Tuning an antibody against an Acinetobacter spore coat protein U domain

How does an antibody grip a surface where charged, polar and greasy side chains sit side by side? This site on an Acinetobacter spore coat protein U domain-containing protein lies mostly on strands, and covering it means stripping water from groups that are comfortable wet. Every structure here, and every gain or loss, is a computed estimate rather than a measurement.

Target: MKKLFLFLSMLGISSVATAQYCSIDGFSSSELRLQSYQRSQAATSFNITCDKSYSILFNSQNLLSADGMSFVANGPDKLRTKLNLRGANNNLWGVPINQSAAQRQKYIIAVQLLDNPLNGFPAGTYTDQISVDIKF

Starting antibody Fv: VH: QVQLQESGAGLVKPSETLSLTCGVAGGSISGHSNSWIRQPPGKGLEWIGEIDYLGITNYNPSLKSRVTISVDTSKSQFSLKLSSVTAADTAVYYCARREYYGDFLTYFDYWGQGTLVTVSS VL: DIQMTQSPSILSASVGDRVTITCRASQSIVAFLAWYQQKPGKAPTLVIYDFDKLKSGVPSRFSGTESGTEFTLTISSLQPDDFATYYCQQYGRAPKTFGQGTKLEIK

Modelled complex:
């Protein structure tokens, strides 16, 4: 049995000195679970309301390239994944993205399993860590 | 501007293989998901399958045993073969794809005009 | 497979009306839903993707919303060009599936 998880964390940094109204909502789960079959996918979303522009950075502990190639790992054993994002001005991972002020701007993080977990991969828990860093 | 056009025989006998080709003009075929969708006369749309941006085929489970999708990048074409057809396979067949490169979240920006294939003796 | 249930099957309306078409997914598809418009004898054309994003060139009278597994297409003031059949399509889980369609007719 293979358990495939992506754990999510989010950090927003804002300056109180600007007296700006910026908030993050709609994010309810700290994990994405992939089913253990090739091309299974999972996604989550959150919203940002902000009256000024901000910077957002999507990253993964196991990120291989800015186009979202990554993997879930169990020690030395790796199952490749493709990460995707929606709502940002581009789809680049590991690179800060500038965003305009908006009310309820929705962001989506999605993942697809690329490798077939039945092709000689041992049982166990395979993980990745996704981080979203927001600078107001 | 990407353009898609279906071609192939419009009449197929029962138990034979339906064979269609989609030509892709104004863009590359590599790195995109390329799909076949059908619509029986007067009915809704049914996704048949795709050859995805990594070159891997994904098929509707209801058709999987009878479907083959392939690509010829040198001719900018992808194709559908559906074996052992019956009257239930009579439909307008569309090729379709998404505009953006390298994405697994596939909705369809571009559609061919469609071609009617009738299965009849 | 994710079943997409559209309602109503047929909707009669007049130019200028505000109309709403719904599509319900049998399981969560997050935000991965598109709406298509299809006129007789023509291929479908994309109206909305990611449940609320308008395809380039689509008039702002079209909008989409989401609540859980229920998705709504709204046309705020119908125009003659809007009478067509509308389909939803999910791409959140394999295989991709379509709703059965909603025919929007002139009253």

Numbering runs sequentially along each chain.

Q: Light-chain Val30, in CDR-L1, rests against target Ala43. What does Val30→Trp do to predicted engagement?

A: It probably makes it much stronger, and this mutant becomes the current lead. Tryptophan spans target Gln41, Ala42 and Ala43 and hydrogen-bonds to the Ala43 backbone. A broad ring with an NH donor seems to suit this strand.

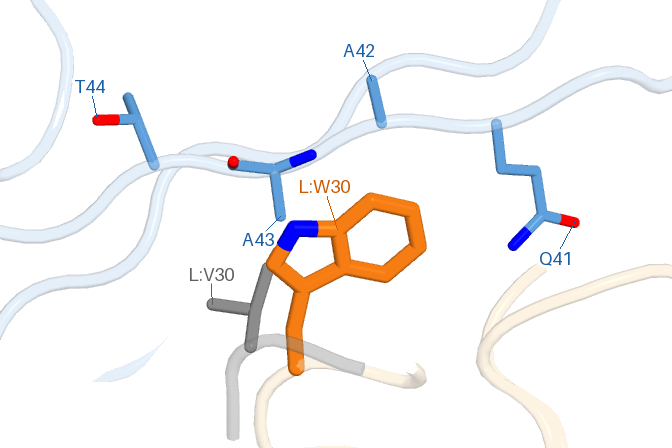
Light-chain Val30→Trp, with the old side chain gray, the new one orange and target Gln41 to Thr44 blue. Throughout, dashed lines are the polar contacts of just the one model drawn; a bond that most other predictions lack is treated as absent in the text.

Q: Heavy-chain Gly102, in CDR-H3, makes a backbone hydrogen bond to target Lys82, while light-chain Pro95, in CDR-L3, has no steady contact. Do Gly102→Asn and Pro95→Arg make a better or worse binder?

A: A better one, the prediction says, and both carry forward. Asn102 keeps the bond and Arg95 finds no lasting partner, so the contacts don't explain the gain.

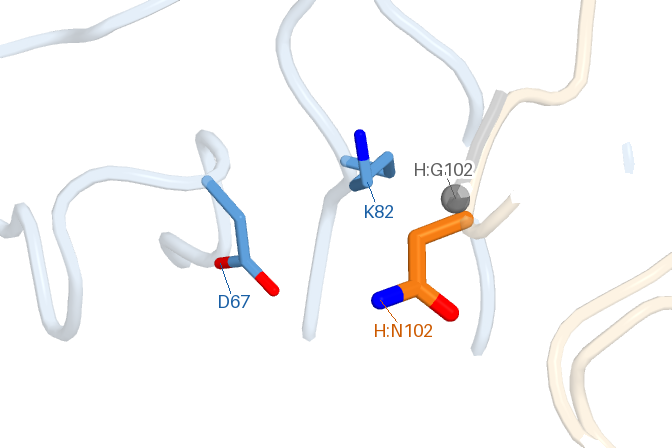
Heavy-chain Gly102→Asn near target Asp67 and Lys82.

Q: Heavy-chain Leu54, in CDR-H2, touches target Leu114, and light-chain Trp30 covers target Ala42 and Ala43. Is Leu54→Gly with Trp30→Val an improvement or a regression?

A: A large predicted regression. Gly54 only grazes target Arg39, while Val30 meets target Ala43, Thr44 and Ile108 without tryptophan's hydrogen bond. Shrinking either hydrophobic side chain could be responsible.

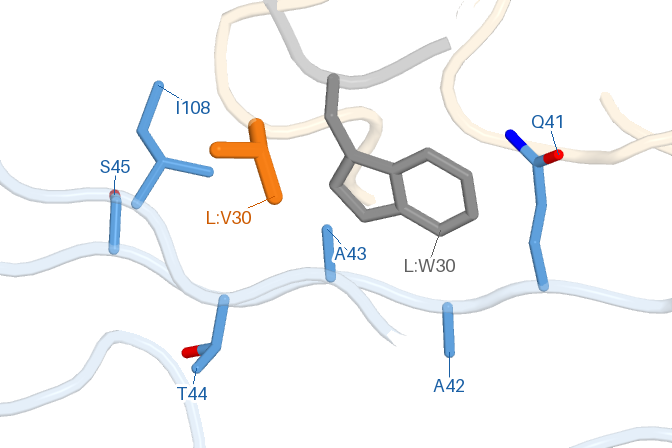
Light-chain Trp30→Val beside target Ala43, Thr44 and Ile108.

Q: Heavy-chain Asn102 bonds to target Lys82, and light-chain Lys96, in CDR-L3, has no stable contact. True or false: Asn102→Gly with Lys96→Phe would favor binding.

A: False; the pair is expected to disfavor it. Gly102 makes backbone hydrogen bonds to target Lys82 and Asn84, and Phe96 stays unengaged. Heavy-chain Tyr53 and Leu54 lose their packing, which may contribute, but neither mutation can be singled out.

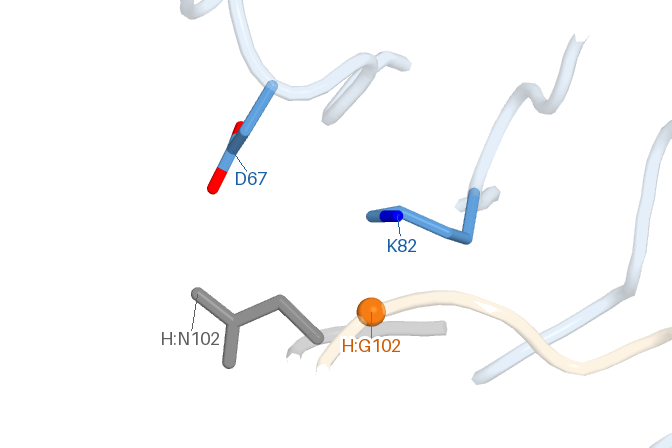
Heavy-chain Asn102→Gly near target Asp67 and Lys82.

Q: Light-chain Trp30 bonds to the target's Ala43 backbone, and its neighbor Ala31 brushes target Ile108. What follows for engagement from Trp30→Val with Ala31→Glu?

A: It is predicted to weaken greatly. Glu31 leans on Ile108 without forming a salt bridge, and Val30 hardly reaches Ala43. The mutant may pay for both a lost ring and an unpaired charge.

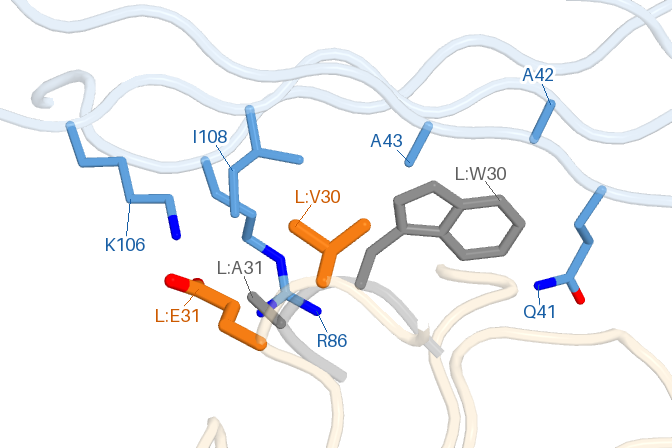
Light-chain Trp30→Val and Ala31→Glu with target Ala43, Arg86, Lys106 and Ile108.

Q: Light-chain Gly92, in CDR-L3, makes a backbone hydrogen bond to target Gln41. Does Gly92→Val give a better or worse binder?

A: A far worse one, as modelled, with no reliable placement on the target. Perhaps the current lead, as it sits, cannot accommodate a branched side chain here.

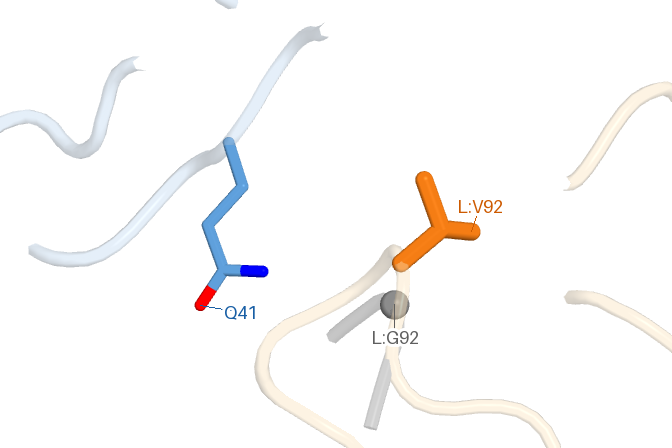
Light-chain Gly92→Val beside target Gln41.

Q: Light-chain Trp30, Ala31 and Gly92 meet target Ala43, Ile108 and Gln41, respectively. Is combining Trp30→Val, Ala31→Glu and Gly92→Val an improvement or a regression?

A: A predicted improvement, and the triple mutant becomes the current lead. The antibody shifts position. Glu31 now forms salt bridges with target Arg86 and Lys106, Val30 nestles against target Ala43, Thr44 and Ile108, and Val92 keeps the Gln41 bond. Mutations that hurt separately help together, plausibly because the shift lets glutamate reach its positive partners.

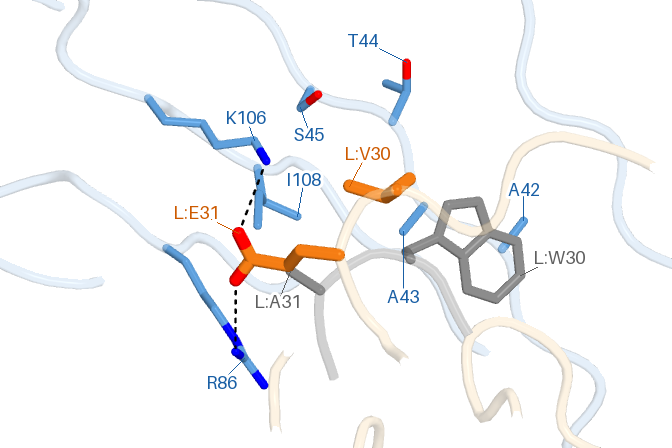
Light-chain Trp30→Val and Ala31→Glu with target Ala43, Thr44, Arg86, Lys106 and Ile108.

Q: Heavy-chain Leu54 now skims target Arg39. Light-chain Asp50, in CDR-L2, pairs with target Arg86, and light-chain Tyr91 makes a backbone hydrogen bond to target Gln41. True or false: Leu54→Asn, Asp50→Leu and Tyr91→Asn together would favor binding.

A: False; computed binding falls sharply. Both asparagines preserve the old contacts, but Arg86 loses its salt bridges to light-chain positions 50 and 31. Lost charge pairing is the likeliest cause, though the mutations are not separated.

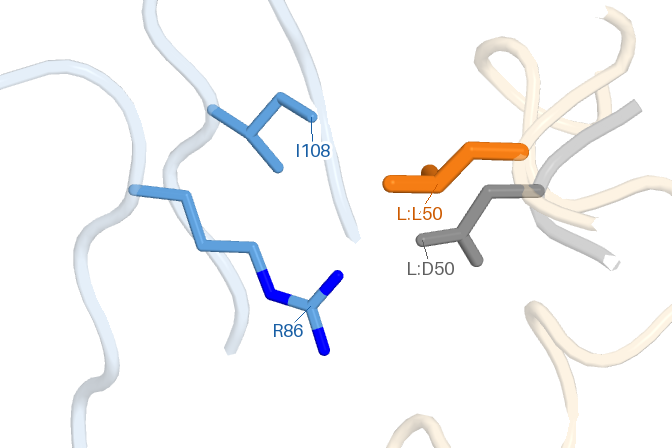
Light-chain Asp50→Leu near target Arg86 and Ile108.

Q: Light-chain Phe32, in CDR-L1, lies against target Arg86 and Ile108, and light-chain Arg95 now rests on target Tyr37. How does engagement respond to Phe32→Pro with Arg95→His?

A: Expect it to be much weaker. Pro32 just brushes target Ala43, and His95 holds no steady contact. Losing either patch of packing could matter, and proline may also distort its loop.

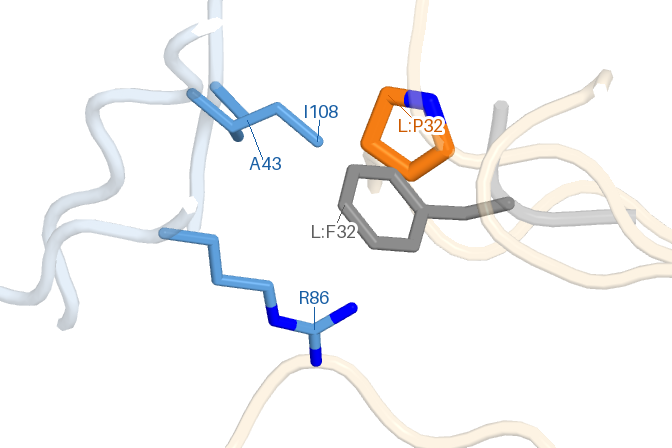
Light-chain Phe32→Pro with target Ala43, Arg86 and Ile108.

Q: In the light chain, CDR-L2's Lys55 has no regular partner, while CDR-L3's Arg93 hydrogen-bonds to the target backbone at Arg33 and Gln41, and neighboring Ala94 touches target Tyr37 and Gln41. Do Lys55→Gln, Arg93→Thr and Ala94→Pro make a better or worse binder?

A: A much worse one, by prediction. Pro94 keeps alanine's contacts and adds target Ser40, and Gln55 stays unengaged, but Thr93 scarcely reaches Gln41. The long arginine's missing hydrogen bonds are a plausible, unproven cause.

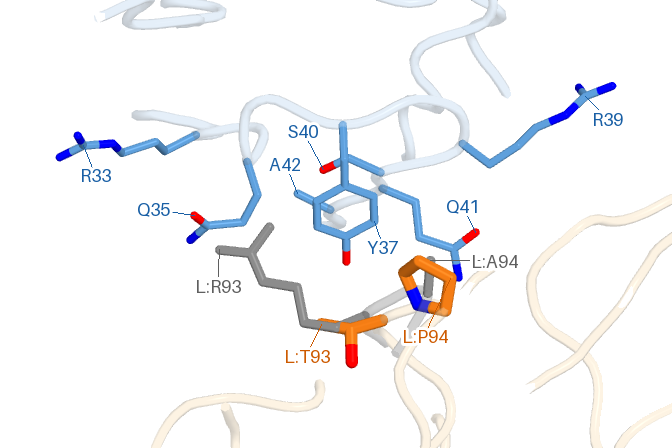
Light-chain Arg93→Thr and Ala94→Pro with target Arg33, Tyr37, Ser40 and Gln41.

Q: Light-chain Phe32 covers target Arg86 and Ile108. Is Phe32→Ile alone an improvement or a regression?

A: A large computed regression. Isoleucine holds Ile108 but lets go of Arg86, which also loses its salt bridge to light-chain Glu31. Greasiness seems insufficient, and the flat ring may help position the arginine.

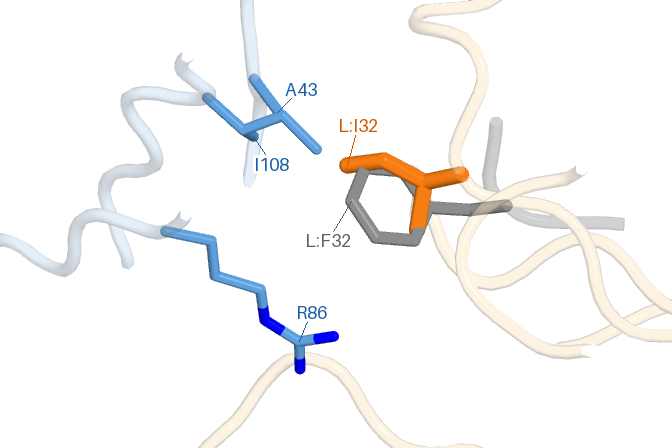
Light-chain Phe32→Ile with target Ala43, Arg86 and Ile108.

Q: Light-chain Arg95 sits against target Tyr37. True or false: Arg95→Pro would favor binding.

A: False; modelled binding suffers badly. Proline makes no lasting contact, and light-chain Arg93 and Ala94 both lose their hold on target Gln41. Arginine probably supports the loop's shape as well as meeting the tyrosine.

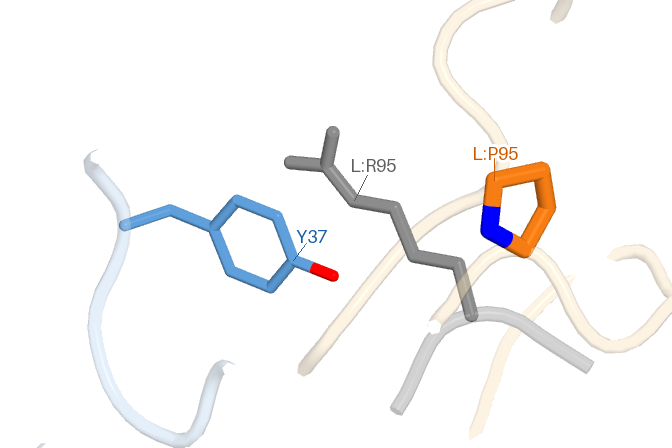
Light-chain Arg95→Pro beside target Tyr37.

Q: Heavy-chain Leu105, in CDR-H3, makes a backbone hydrogen bond to target Arg86. What does Leu105→Arg mean for engagement?

A: Much weaker predicted engagement, with no trustworthy bound arrangement. Repulsion between the two arginines is a reasonable guess.

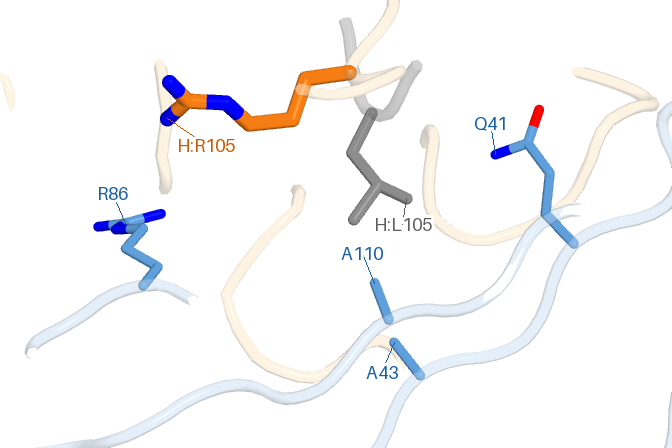
Heavy-chain Leu105→Arg with target Gln41, Ala43, Arg86 and Ala110.

Q: Light-chain Phe32 presses on target Arg86 and Ile108. Does Phe32→Asp give a better or worse binder?

A: A far worse one is predicted, and its position on the target is uncertain. Aspartate could in principle pair with Arg86, but it likely sacrifices the ring's packing and crowds negative charge near light-chain Glu31 and Asp50.

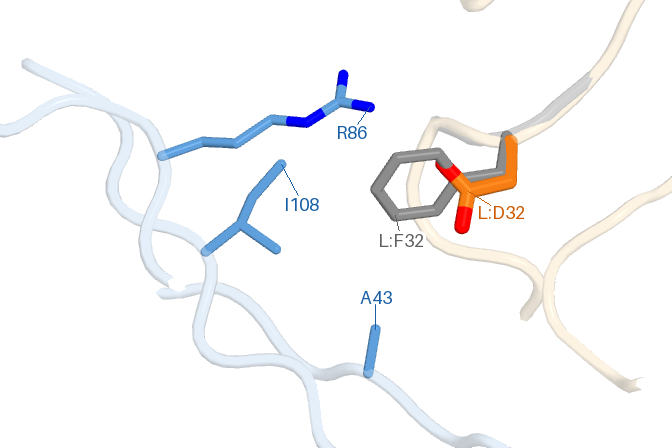
Light-chain Phe32→Asp, laid onto the earlier design's pose, with target Ala43, Arg86 and Ile108.

The best design overall is the lead produced by light-chain Trp30→Val, Ala31→Glu and Gly92→Val. It ranks far above the start, with a confidently predicted interface. Its net mutations are heavy-chain Gly102→Asn and light-chain Ala31→Glu, Gly92→Val and Pro95→Arg.

Final design: VH: QVQLQESGAGLVKPSETLSLTCGVAGGSISGHSNSWIRQPPGKGLEWIGEIDYLGITNYNPSLKSRVTISVDTSKSQFSLKLSSVTAADTAVYYCARREYYNDFLTYFDYWGQGTLVTVSS VL: DIQMTQSPSILSASVGDRVTITCRASQSIVEFLAWYQQKPGKAPTLVIYDFDKLKSGVPSRFSGTESGTEFTLTISSLQPDDFATYYCQQYVRARKTFGQGTKLEIK

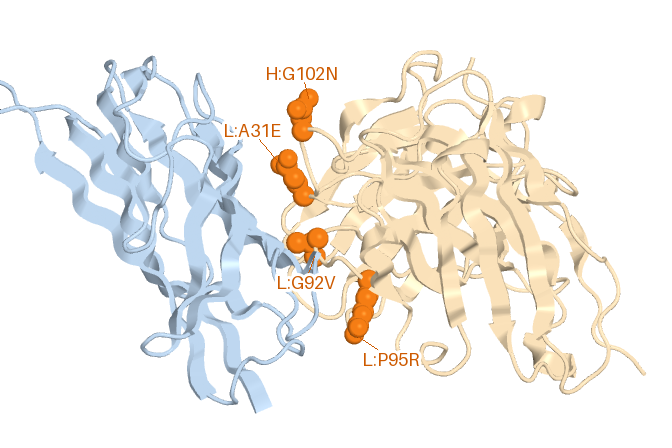
The final complex, with the target pale blue, the antibody pale orange and side chains that differ from the start as orange spheres.

So what does this target want? The predictions favor surrounding its Arg86 with acids: heavy-chain Asp103 and light-chain Asp50 and Glu31, the last also reaching target Lys106. They favor an aromatic ring at light-chain position 32, covering target Arg86 and Ile108. In CDR-L3, they favor backbone hydrogen bonds to target Gln41, arginine at position 95 against target Tyr37, and probably arginine at 93. Heavy-chain Phe104 packs around target Ala110 and heavy-chain Asp52 pairs with target Arg39, though neither is tested by mutation.

The predictions argue against replacing light-chain Phe32 with a smaller or acidic residue, putting proline at light-chain 95, or bringing positive charge close to target Arg86. They also suggest choosing light-chain positions 30, 31 and 92 as a set: valine, glutamate and valine do well together, while both partial combinations tried on the Trp30 lead fare far worse.